# Reading a nanobody interface on an inclusion body protein

The surface this nanobody covers combines strands and loops, with aromatic and aliphatic side chains lying among charged and polar ones. It belongs to an inclusion body protein from Marinilabiliaceae, and the sequence here may be a single domain.

Target: MKKTIAIYVDTDSMIRFFKDDPAYGTGNKPYNADSFYSMDAPEVLFRGQHILQLEANCQYKIELKASSGKLQLTPIKYDKSFSKAPEGDMIFSMISDKTPTLEEWGQIIDLKNTKYEYTVDGLLLVKQGADGFFSVNTVQKITCFKNLKYSFLFKIAGTDKIGFIDPFISNRSEDDGKD

Starting nanobody: QVQLQESGGGLVQAGGSLRLSCAASERRLSSNNRGWFRQGPGKEREFAAAISGSGGITYYADSVKGRFTISRDNDKNTVYLQMNSLKPDDTAVYYCAAKNGFLFFYVEDEDEYNYWGQGTQVTVSS

Co-folded model of the target and the binder:
């Protein structure tokens, strides 16, 4: 199954809300834009949150962009320079009492068909394709049920300001409620 | 409850060096961002240095740049602060801390840190 998902950030409202404090909107202190994003895809709102739902045996094409008529944004690489590298990162993290292994990521994500970097702190960094999309393929049967988050770091066009979002993911679409 | 244990403090002459260690006993802290803060006599606690869970990203307060080096050994779940060219103004109780979340943001803000050590005294004499 192929699914295309657009995640929109209201960059204008975000910039107005965070004001012109020069200590903020930097790589070290990016604006937290979790109150300014929305998704243009079928999703389940849970407690007022837009939740990306990862189903087994799916091909996701995910795009992060500014809302229509707003300041544009560019996803950026998650590294020590916070540079605008040619490819941005979609950052996946697993809420766990241990650093997630690459094998555990392979229980959710089809790593053979996903362009990624795996870090020593257990993050899975899905690389932006030349088409501007983040391609995420799931395995035929998901066998890891730990809670997940994804994050984007982005620069706002015409400014030196950096923002981020850090939402939750559901990967339990076929779960019958057993522990 | 305190999950972090500092060691390596002590008395040192100006111009000298010390290495602080911060061991974490809980595995969930092994990949978290870590920081060092310090509180000098009569001063508020201030940020000194931070390191990402991977060790690939570091950040320093201007007052310690070039003299202090933060590093980590994830096999030992331990973070180090190498302090060189010490000055009397570096006299402080040094605290290690760890924050929730895995992204390297807001590392200077002590309110973002959820786990703290007991502190170790560093005294730099003239």

The structures and outcomes that follow are all computed, with no affinity measurements to back them. Each round mutates the parent, the best design so far, and is compared with it. Numbering is sequential along each chain, without an antibody numbering scheme.

## CDR3 and its flanking loops

What happens when the binder changes arginine 27 to glycine, serine 31 to threonine, leucine 103 to valine and valine 107 to glutamine? In that order, the old residues graze the target's Asp97, hydrogen-bond to Thr99, rest against Tyr78 and brush Asn28. The calculation disfavors the set. No reliable pose emerges, so no single mutation can be blamed.

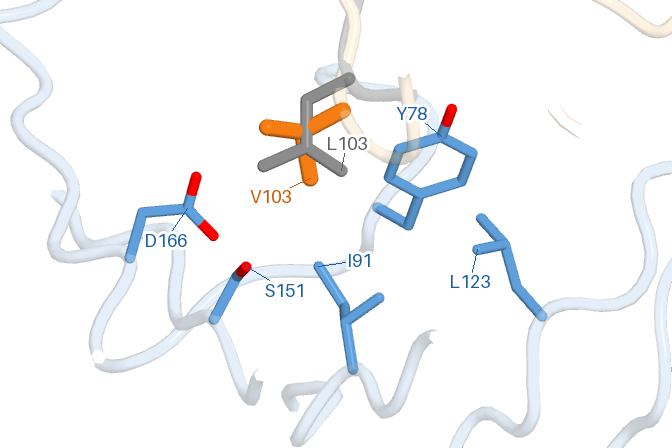
Leucine 103 to valine near target Tyr78 and Ile91, with the old side chain gray, the new one orange and target residues blue. Here and below, any dashes link polar atoms that lie close in one sampled model; the text goes by what most predictions agree on, which may be fewer bonds.

How does the binder fare with arginine 28 to histidine, leucine 103 to isoleucine, glutamate 108 to valine and aspartate 109 to serine? Arg28 meets target Asp97 backbone to backbone, and Leu103 touches target Tyr78. Glu108 skims target Lys29, which forms a salt bridge with Asp109. This combination is disfavored, and its placement is uncertain. Removing acids beside a lysine may contribute.

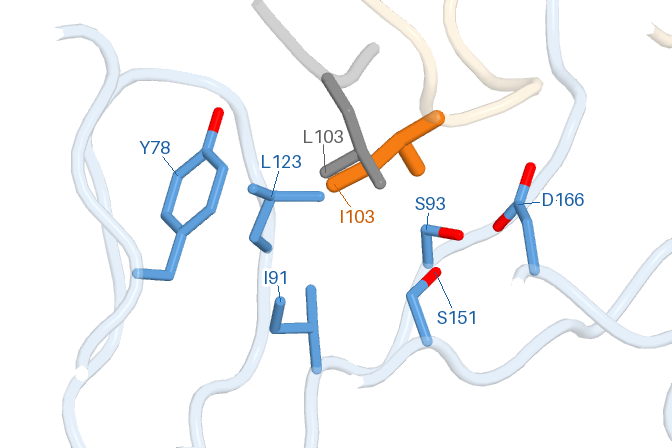
Leucine 103 to isoleucine, with target Tyr78, Ile91 and Leu123.

What about tyrosine 59 to phenylalanine, leucine 103 to tryptophan, phenylalanine 105 to asparagine and tyrosine 106 to lysine? On the target, Tyr59 touches Asn28, Leu103 touches Tyr78, and Phe105 meets Pro30, Leu153 and Phe164. Binder Tyr106 lies against target Tyr24 and Lys29 and hydrogen-bonds to the backbone at Asn28 and Pro30. The result is unfavorable, with no dependable pose. Replacing two contacting rings with polar side chains plausibly costs nonpolar packing.

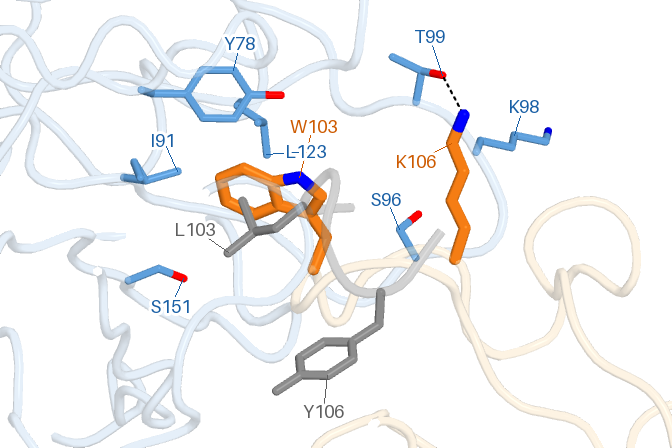
Leucine 103 to tryptophan and tyrosine 106 to lysine, with target Tyr78, Ile91 and Lys98.

What follows from arginine 28 to glutamine, glycine 53 to lysine, leucine 103 to threonine and tyrosine 106 to phenylalanine? The old binder residues contact, respectively, the target's Asp97, Asp121 (faintly), Tyr78 and the loop around Lys29. The calculation prefers the parent. It cannot place the mutant with confidence, leaving the cause open.

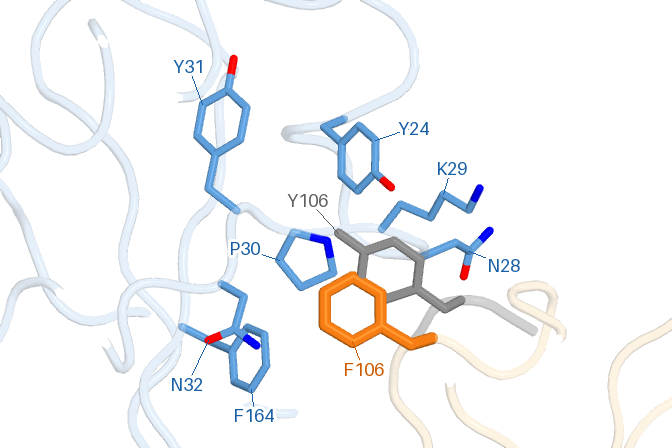
Tyrosine 106 to phenylalanine beside target Tyr24, Lys29 and Pro30.

How do serine 30 to alanine, tyrosine 59 to glutamate, leucine 103 to glutamate and tyrosine 106 to methionine combine? Binder Ser30 has no lasting partner, while the others touch the target's Asn28, Tyr78 and Lys29 loop. Together they are disfavored, and the pose is unresolved. A charge in leucine's nonpolar surroundings is one possible cost.

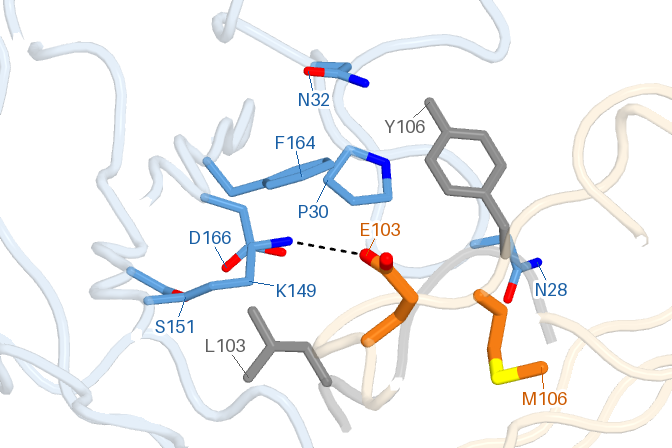
Tyrosine 106 to methionine and leucine 103 to glutamate, with target Pro30, Ser151 and Phe164.

What comes of arginine 28 to threonine, tyrosine 59 to glutamine, glycine 101 to asparagine and phenylalanine 105 to isoleucine? Arg28 contacts target Asp97, Tyr59 contacts target Asn28, Gly101 has no regular partner, and Phe105 meets target Pro30, Leu153 and Phe164. The calculation favors this set, which becomes the parent.

Thr28 now touches target Lys98, Gln59 hydrogen-bonds to target Asn28, and Asn101 stays free. Ile105 fits against target Pro30, Phe82 and Phe164, the last of which binder Leu103 also reaches. A compact side chain may suit this nonpolar patch, but the credit belongs to the group.

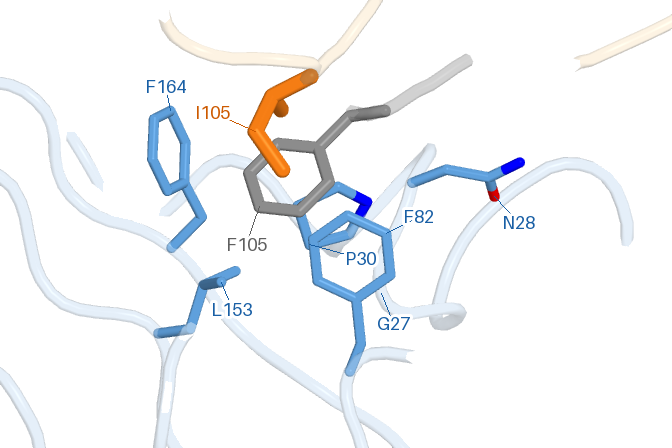
Phenylalanine 105 to isoleucine among target Pro30, Phe82 and Phe164.

## Around the target's Pro30 and Tyr78

What does tyrosine 106 to lysine do alone? In this parent, the tyrosine touches the target's Tyr24, Lys29, Pro30 and Phe164 and hydrogen-bonds to the backbone at Asn28 and Pro30. Lysine is disfavored. The binder shifts, and Lys106 forms a salt bridge with target Asp121. Binder Leu103, Phe104 and Ile105 lose their links to target Phe164, Tyr78 and Phe82, respectively, which the charge pair apparently cannot repay.

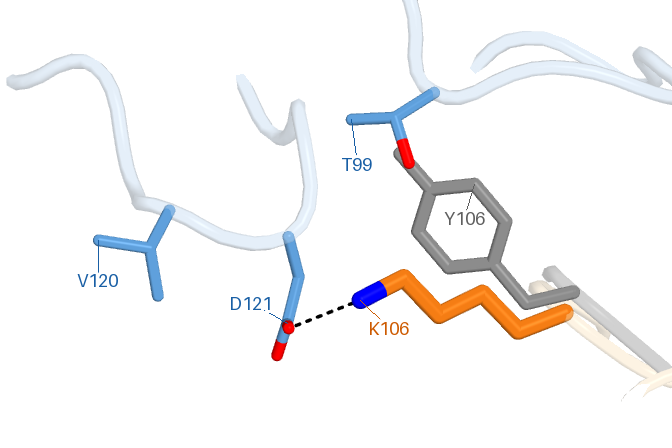
Tyrosine 106 to lysine, with the old binder overlaid on the new pose near target Val120 and Asp121.

And tyrosine 106 to leucine, replacing the same ring along the target's Lys29 loop? The calculation rates it about level with the parent, which stays. The pose moves, and Leu106 keeps target Pro30 and Phe164 but loses the hydrogen bonds. Some other contacts go too, while binder Ile57 gains target Val120 and Asp121, and binder Gln59 bonds to target Lys80. Nonpolar packing and these gains may offset the losses.

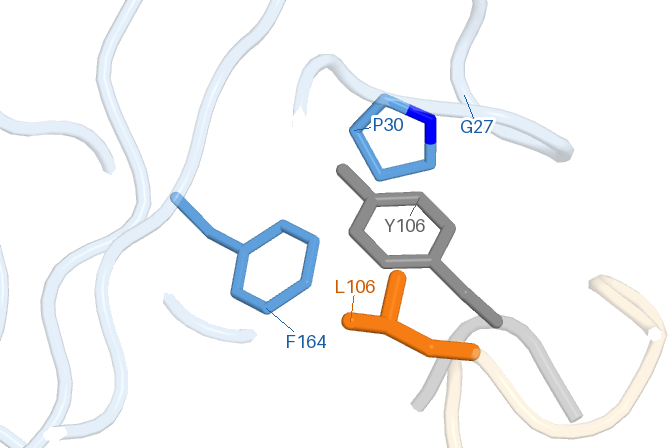
Tyrosine 106 to leucine, with the old binder overlaid on the new pose near target Pro30 and Phe164.

What is the effect of leucine 103 to phenylalanine? The leucine sits among the target's Tyr78, Ile91 and Phe164. This mutation is strongly disfavored, and no trustworthy pose remains. Both side chains are hydrophobic, so shape probably matters here as well as oiliness.

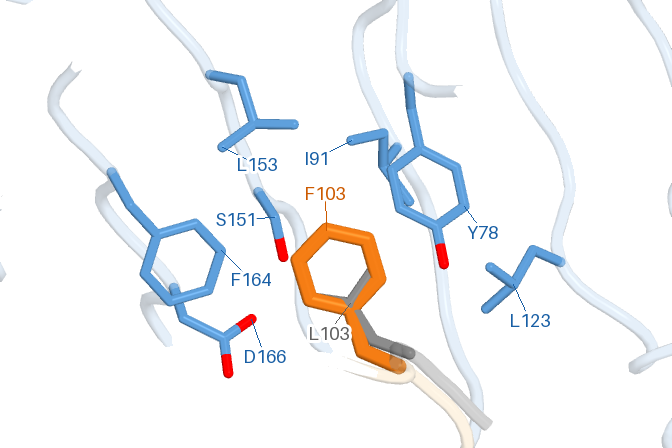
Leucine 103 to phenylalanine amid target Tyr78, Ile91 and Phe164.

Where do isoleucine 57 to threonine, asparagine 100 to serine, phenylalanine 104 to histidine and tyrosine 106 to serine lead? Ile57 touches target Lys80, Asn100 has no stable contact, Phe104 bonds through its backbone to target Tyr78, and Tyr106 covers the target's Lys29 loop. The calculation disfavors them. Thr57 and His104 keep their contacts and Ser100 remains unengaged, but Ser106 retains only target Pro30. Binder Leu103 loses target Phe164, and binder Ile105 loses Pro30. Thinner packing is a likely cost.

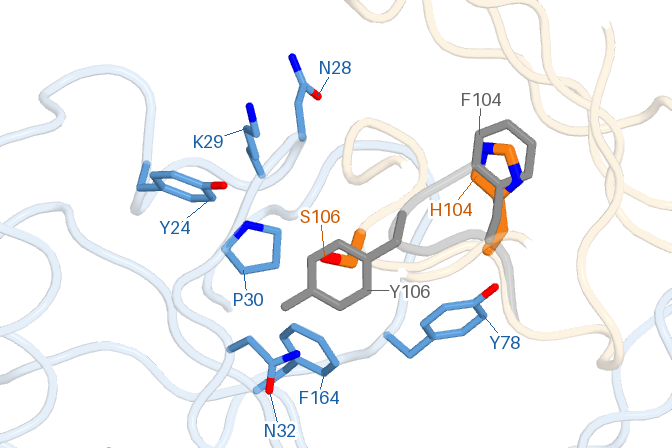
Tyrosine 106 to serine and phenylalanine 104 to histidine, with target Tyr24, Pro30 and Tyr78.

## The margins of the interface

Does asparagine 32 to serine matter, at a CDR1 position without a consistent target contact? It is neither favored nor disfavored, and the parent stands. Ser32 also finds no partner, which fits the neutral result, although binder Leu103 picks up target Leu123.

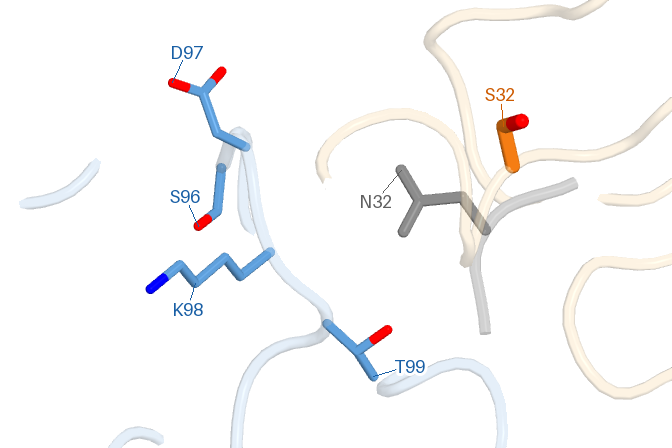
Asparagine 32 to serine, with target Ser96 through Thr99.

What about tyrosine 115 to isoleucine, another binder position with no steady hold on the target? The outcome is essentially unchanged, so the tyrosine stays. Ile115 makes no lasting contact either. Binder Thr28 gains target Asp97, and binder Leu103 trades target Tyr78 for Leu123, apparently to little net effect.

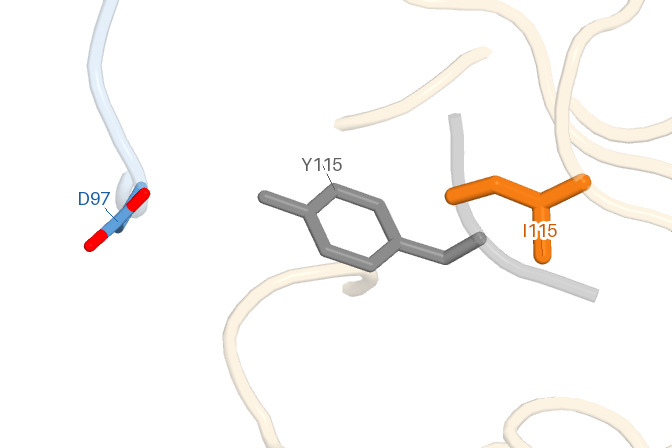
Tyrosine 115 to isoleucine, with target Asp97.

## CDR2 and CDR3 around Asp121 and Phe164 of the target

How does glycine 53 to glutamate play out, where the binder's backbone hydrogen-bonds to target Asp121? The calculation is indifferent, and the mutation is not kept. Glu53 bonds to target Thr99 instead. Binder Phe102 gains target Lys149 while Leu103 loses target Phe164, so the exchanges may cancel.

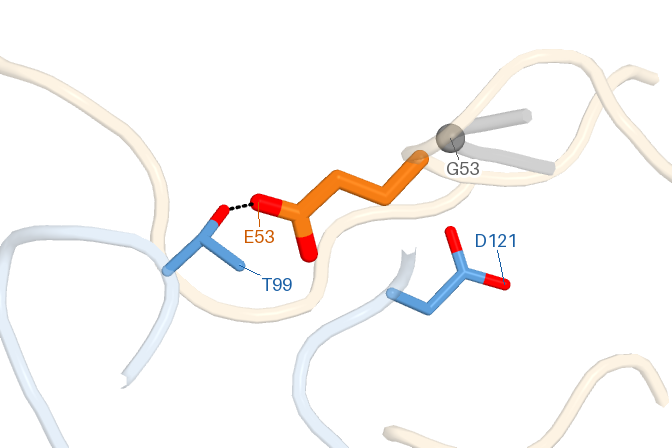
Glycine 53 to glutamate, with target Thr99 and Asp121.

What does isoleucine 105 to tyrosine bring, at a position touching the target's Pro30, Phe82 and Phe164? Tyrosine is disfavored. Its ring keeps Phe164 but swaps the other partners for target Tyr78 and Leu153, and gains elsewhere, including a bond from binder Ser31 to target Thr99, do not compensate. The larger side chain may fit this patch less well.

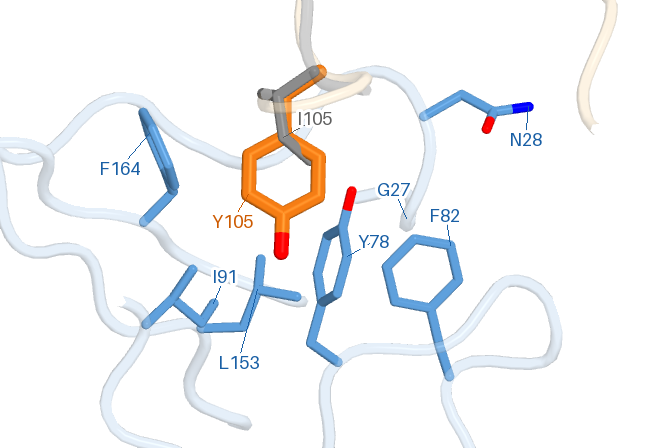
Isoleucine 105 to tyrosine among target Tyr78, Phe82, Leu153 and Phe164.

What happens with serine 54 to glycine? The serine touches target Val120, and its backbone bonds to target Asp121. Glycine is favored by the calculation and enters the parent. The backbone bond survives, but the Val120 contact goes, as do those of binder Ile57, Leu103 and Ile105 with target Lys80, Phe164 and Phe82. The contacts do not explain the gain; glycine may let the loop turn more easily.

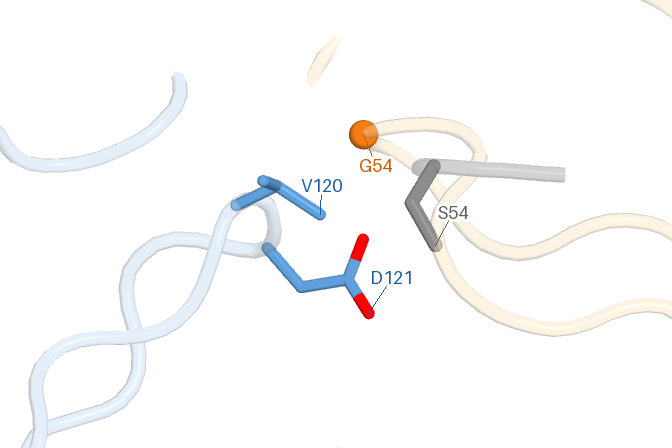
Serine 54 to glycine beside target Val120 and Asp121.

How do arginine 27 to asparagine and glycine 53 to serine fare? Binder Arg27 now has no persistent partner, and Gly53 only grazes target Asp121. The pair is favored and carried forward. Asn27 stays unengaged, while Ser53 bonds to the backbone of target Asp121. Binder Leu103 and Ile105 regain target Phe164 and Phe82, respectively, though Tyr106 loses Phe164. The new bond may help, but neither mutation is tested alone.

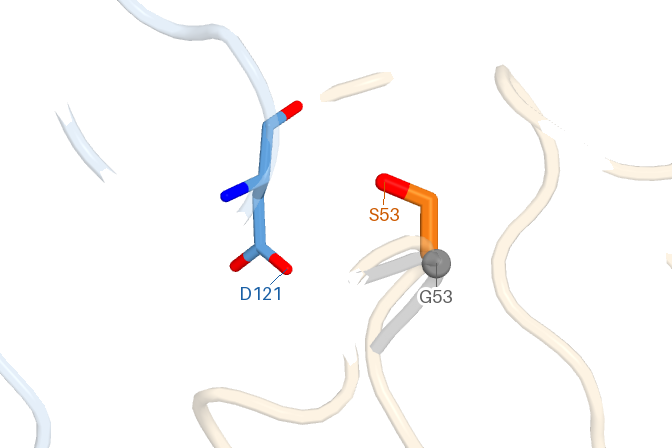
Glycine 53 to serine next to target Asp121.

What results from serine 53 to arginine with leucine 103 to tyrosine? Ser53 bonds to the target's Asp121 backbone, and Leu103 touches the target's Tyr78, Ile91, Ser151 and Phe164. The calculation disfavors the pair. Arg53 keeps the bond and adds packing, while Tyr103 loses target Tyr78, reaches Leu123 and hydrogen-bonds to Ser93 and Asp166. A ring can thus be accommodated, and the richer contacts leave the decline unexplained.

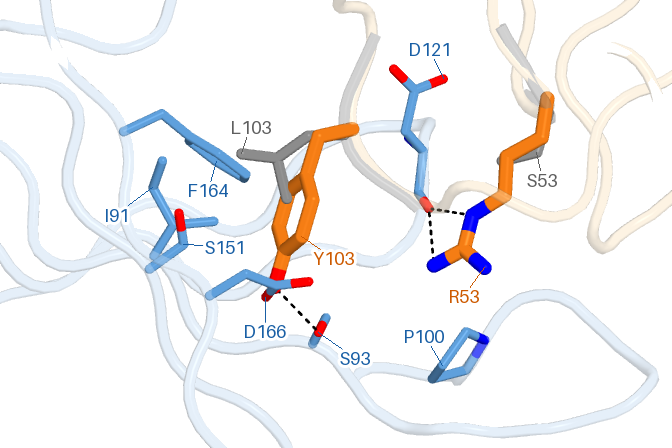
Leucine 103 to tyrosine and serine 53 to arginine, with target Ser93, Asp121 and Asp166.

What does glycine 54 to serine do beside binder Ser53? The glycine's backbone bonds to target Asp121. Serine is disfavored. It keeps that bond, adds another and touches target Val120, but binder Gly55 loses its own backbone bond to Asp121. Binder Ile57 and Leu103 also release target Tyr78 and Ser151. Glycine is preferred in both directions, suggesting that loop shape outweighs the added contacts.

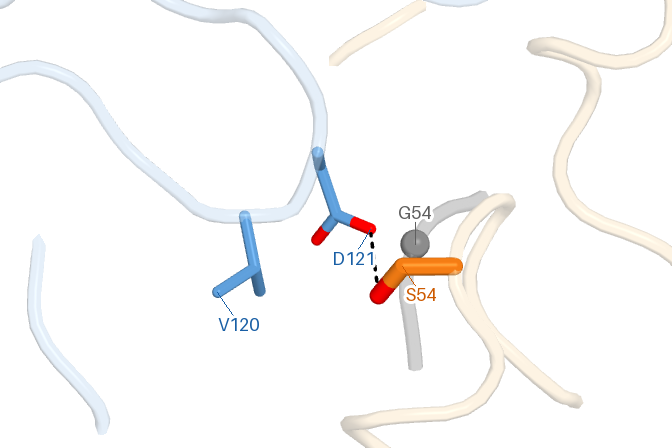
Glycine 54 to serine, with target Val120 and Asp121.

## What the target asks of a binder

The best design carries Asn27, Thr28, Ser53, Gly54, Gln59, Asn101 and Ile105. The calculation strongly favors it over the start, with moderate confidence in the predicted interface.

Final nanobody: QVQLQESGGGLVQAGGSLRLSCAASENTLSSNNRGWFRQGPGKEREFAAAISSGGGITQYADSVKGRFTISRDNDKNTVYLQMNSLKPDDTAVYYCAAKNNFLFIYVEDEDEYNYWGQGTQVTVSS

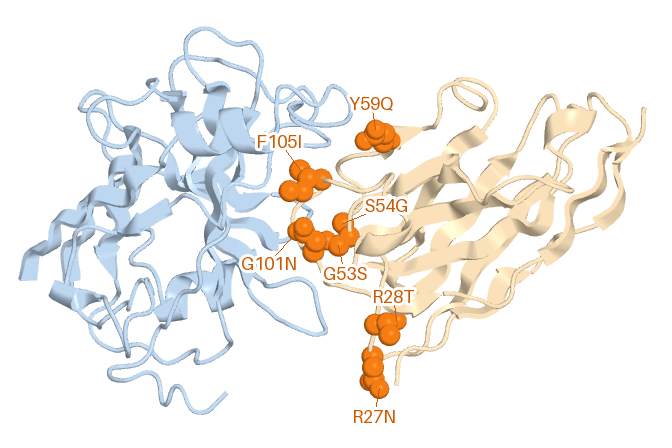
The final complex, with the target pale blue, the binder pale orange and side chains differing from the start as orange spheres.

The predictions favor a hydrophobic CDR3 center. Binder Leu103 meets target Tyr78, Ile91 and Phe164, and every design replacing it is disfavored, though only phenylalanine is tested alone. Binder Ile105, against target Pro30, Phe82 and Phe164, does better than tyrosine. Binder Phe102 covers target Ser93 and Ile95, and Phe104 bonds through its backbone to target Tyr78. Position 106 suits a sizable, largely nonpolar residue: tyrosine, or leucine in a shifted pose.

Polar contacts surround this center. Binder Glu108 and Asp109 pair with target Lys29, and binder Ser30 and Ser31 bond to the target backbone at Asp97 and Ser96. In CDR2, the favored design surrounds target Asp121 with small residues: Ser52, Ser53, Gly54 and Gly55.

The predictions argue against phenylalanine at binder position 103, tyrosine at 105, lysine at 106 and serine at 54, and against assuming that extra contacts alone improve a design.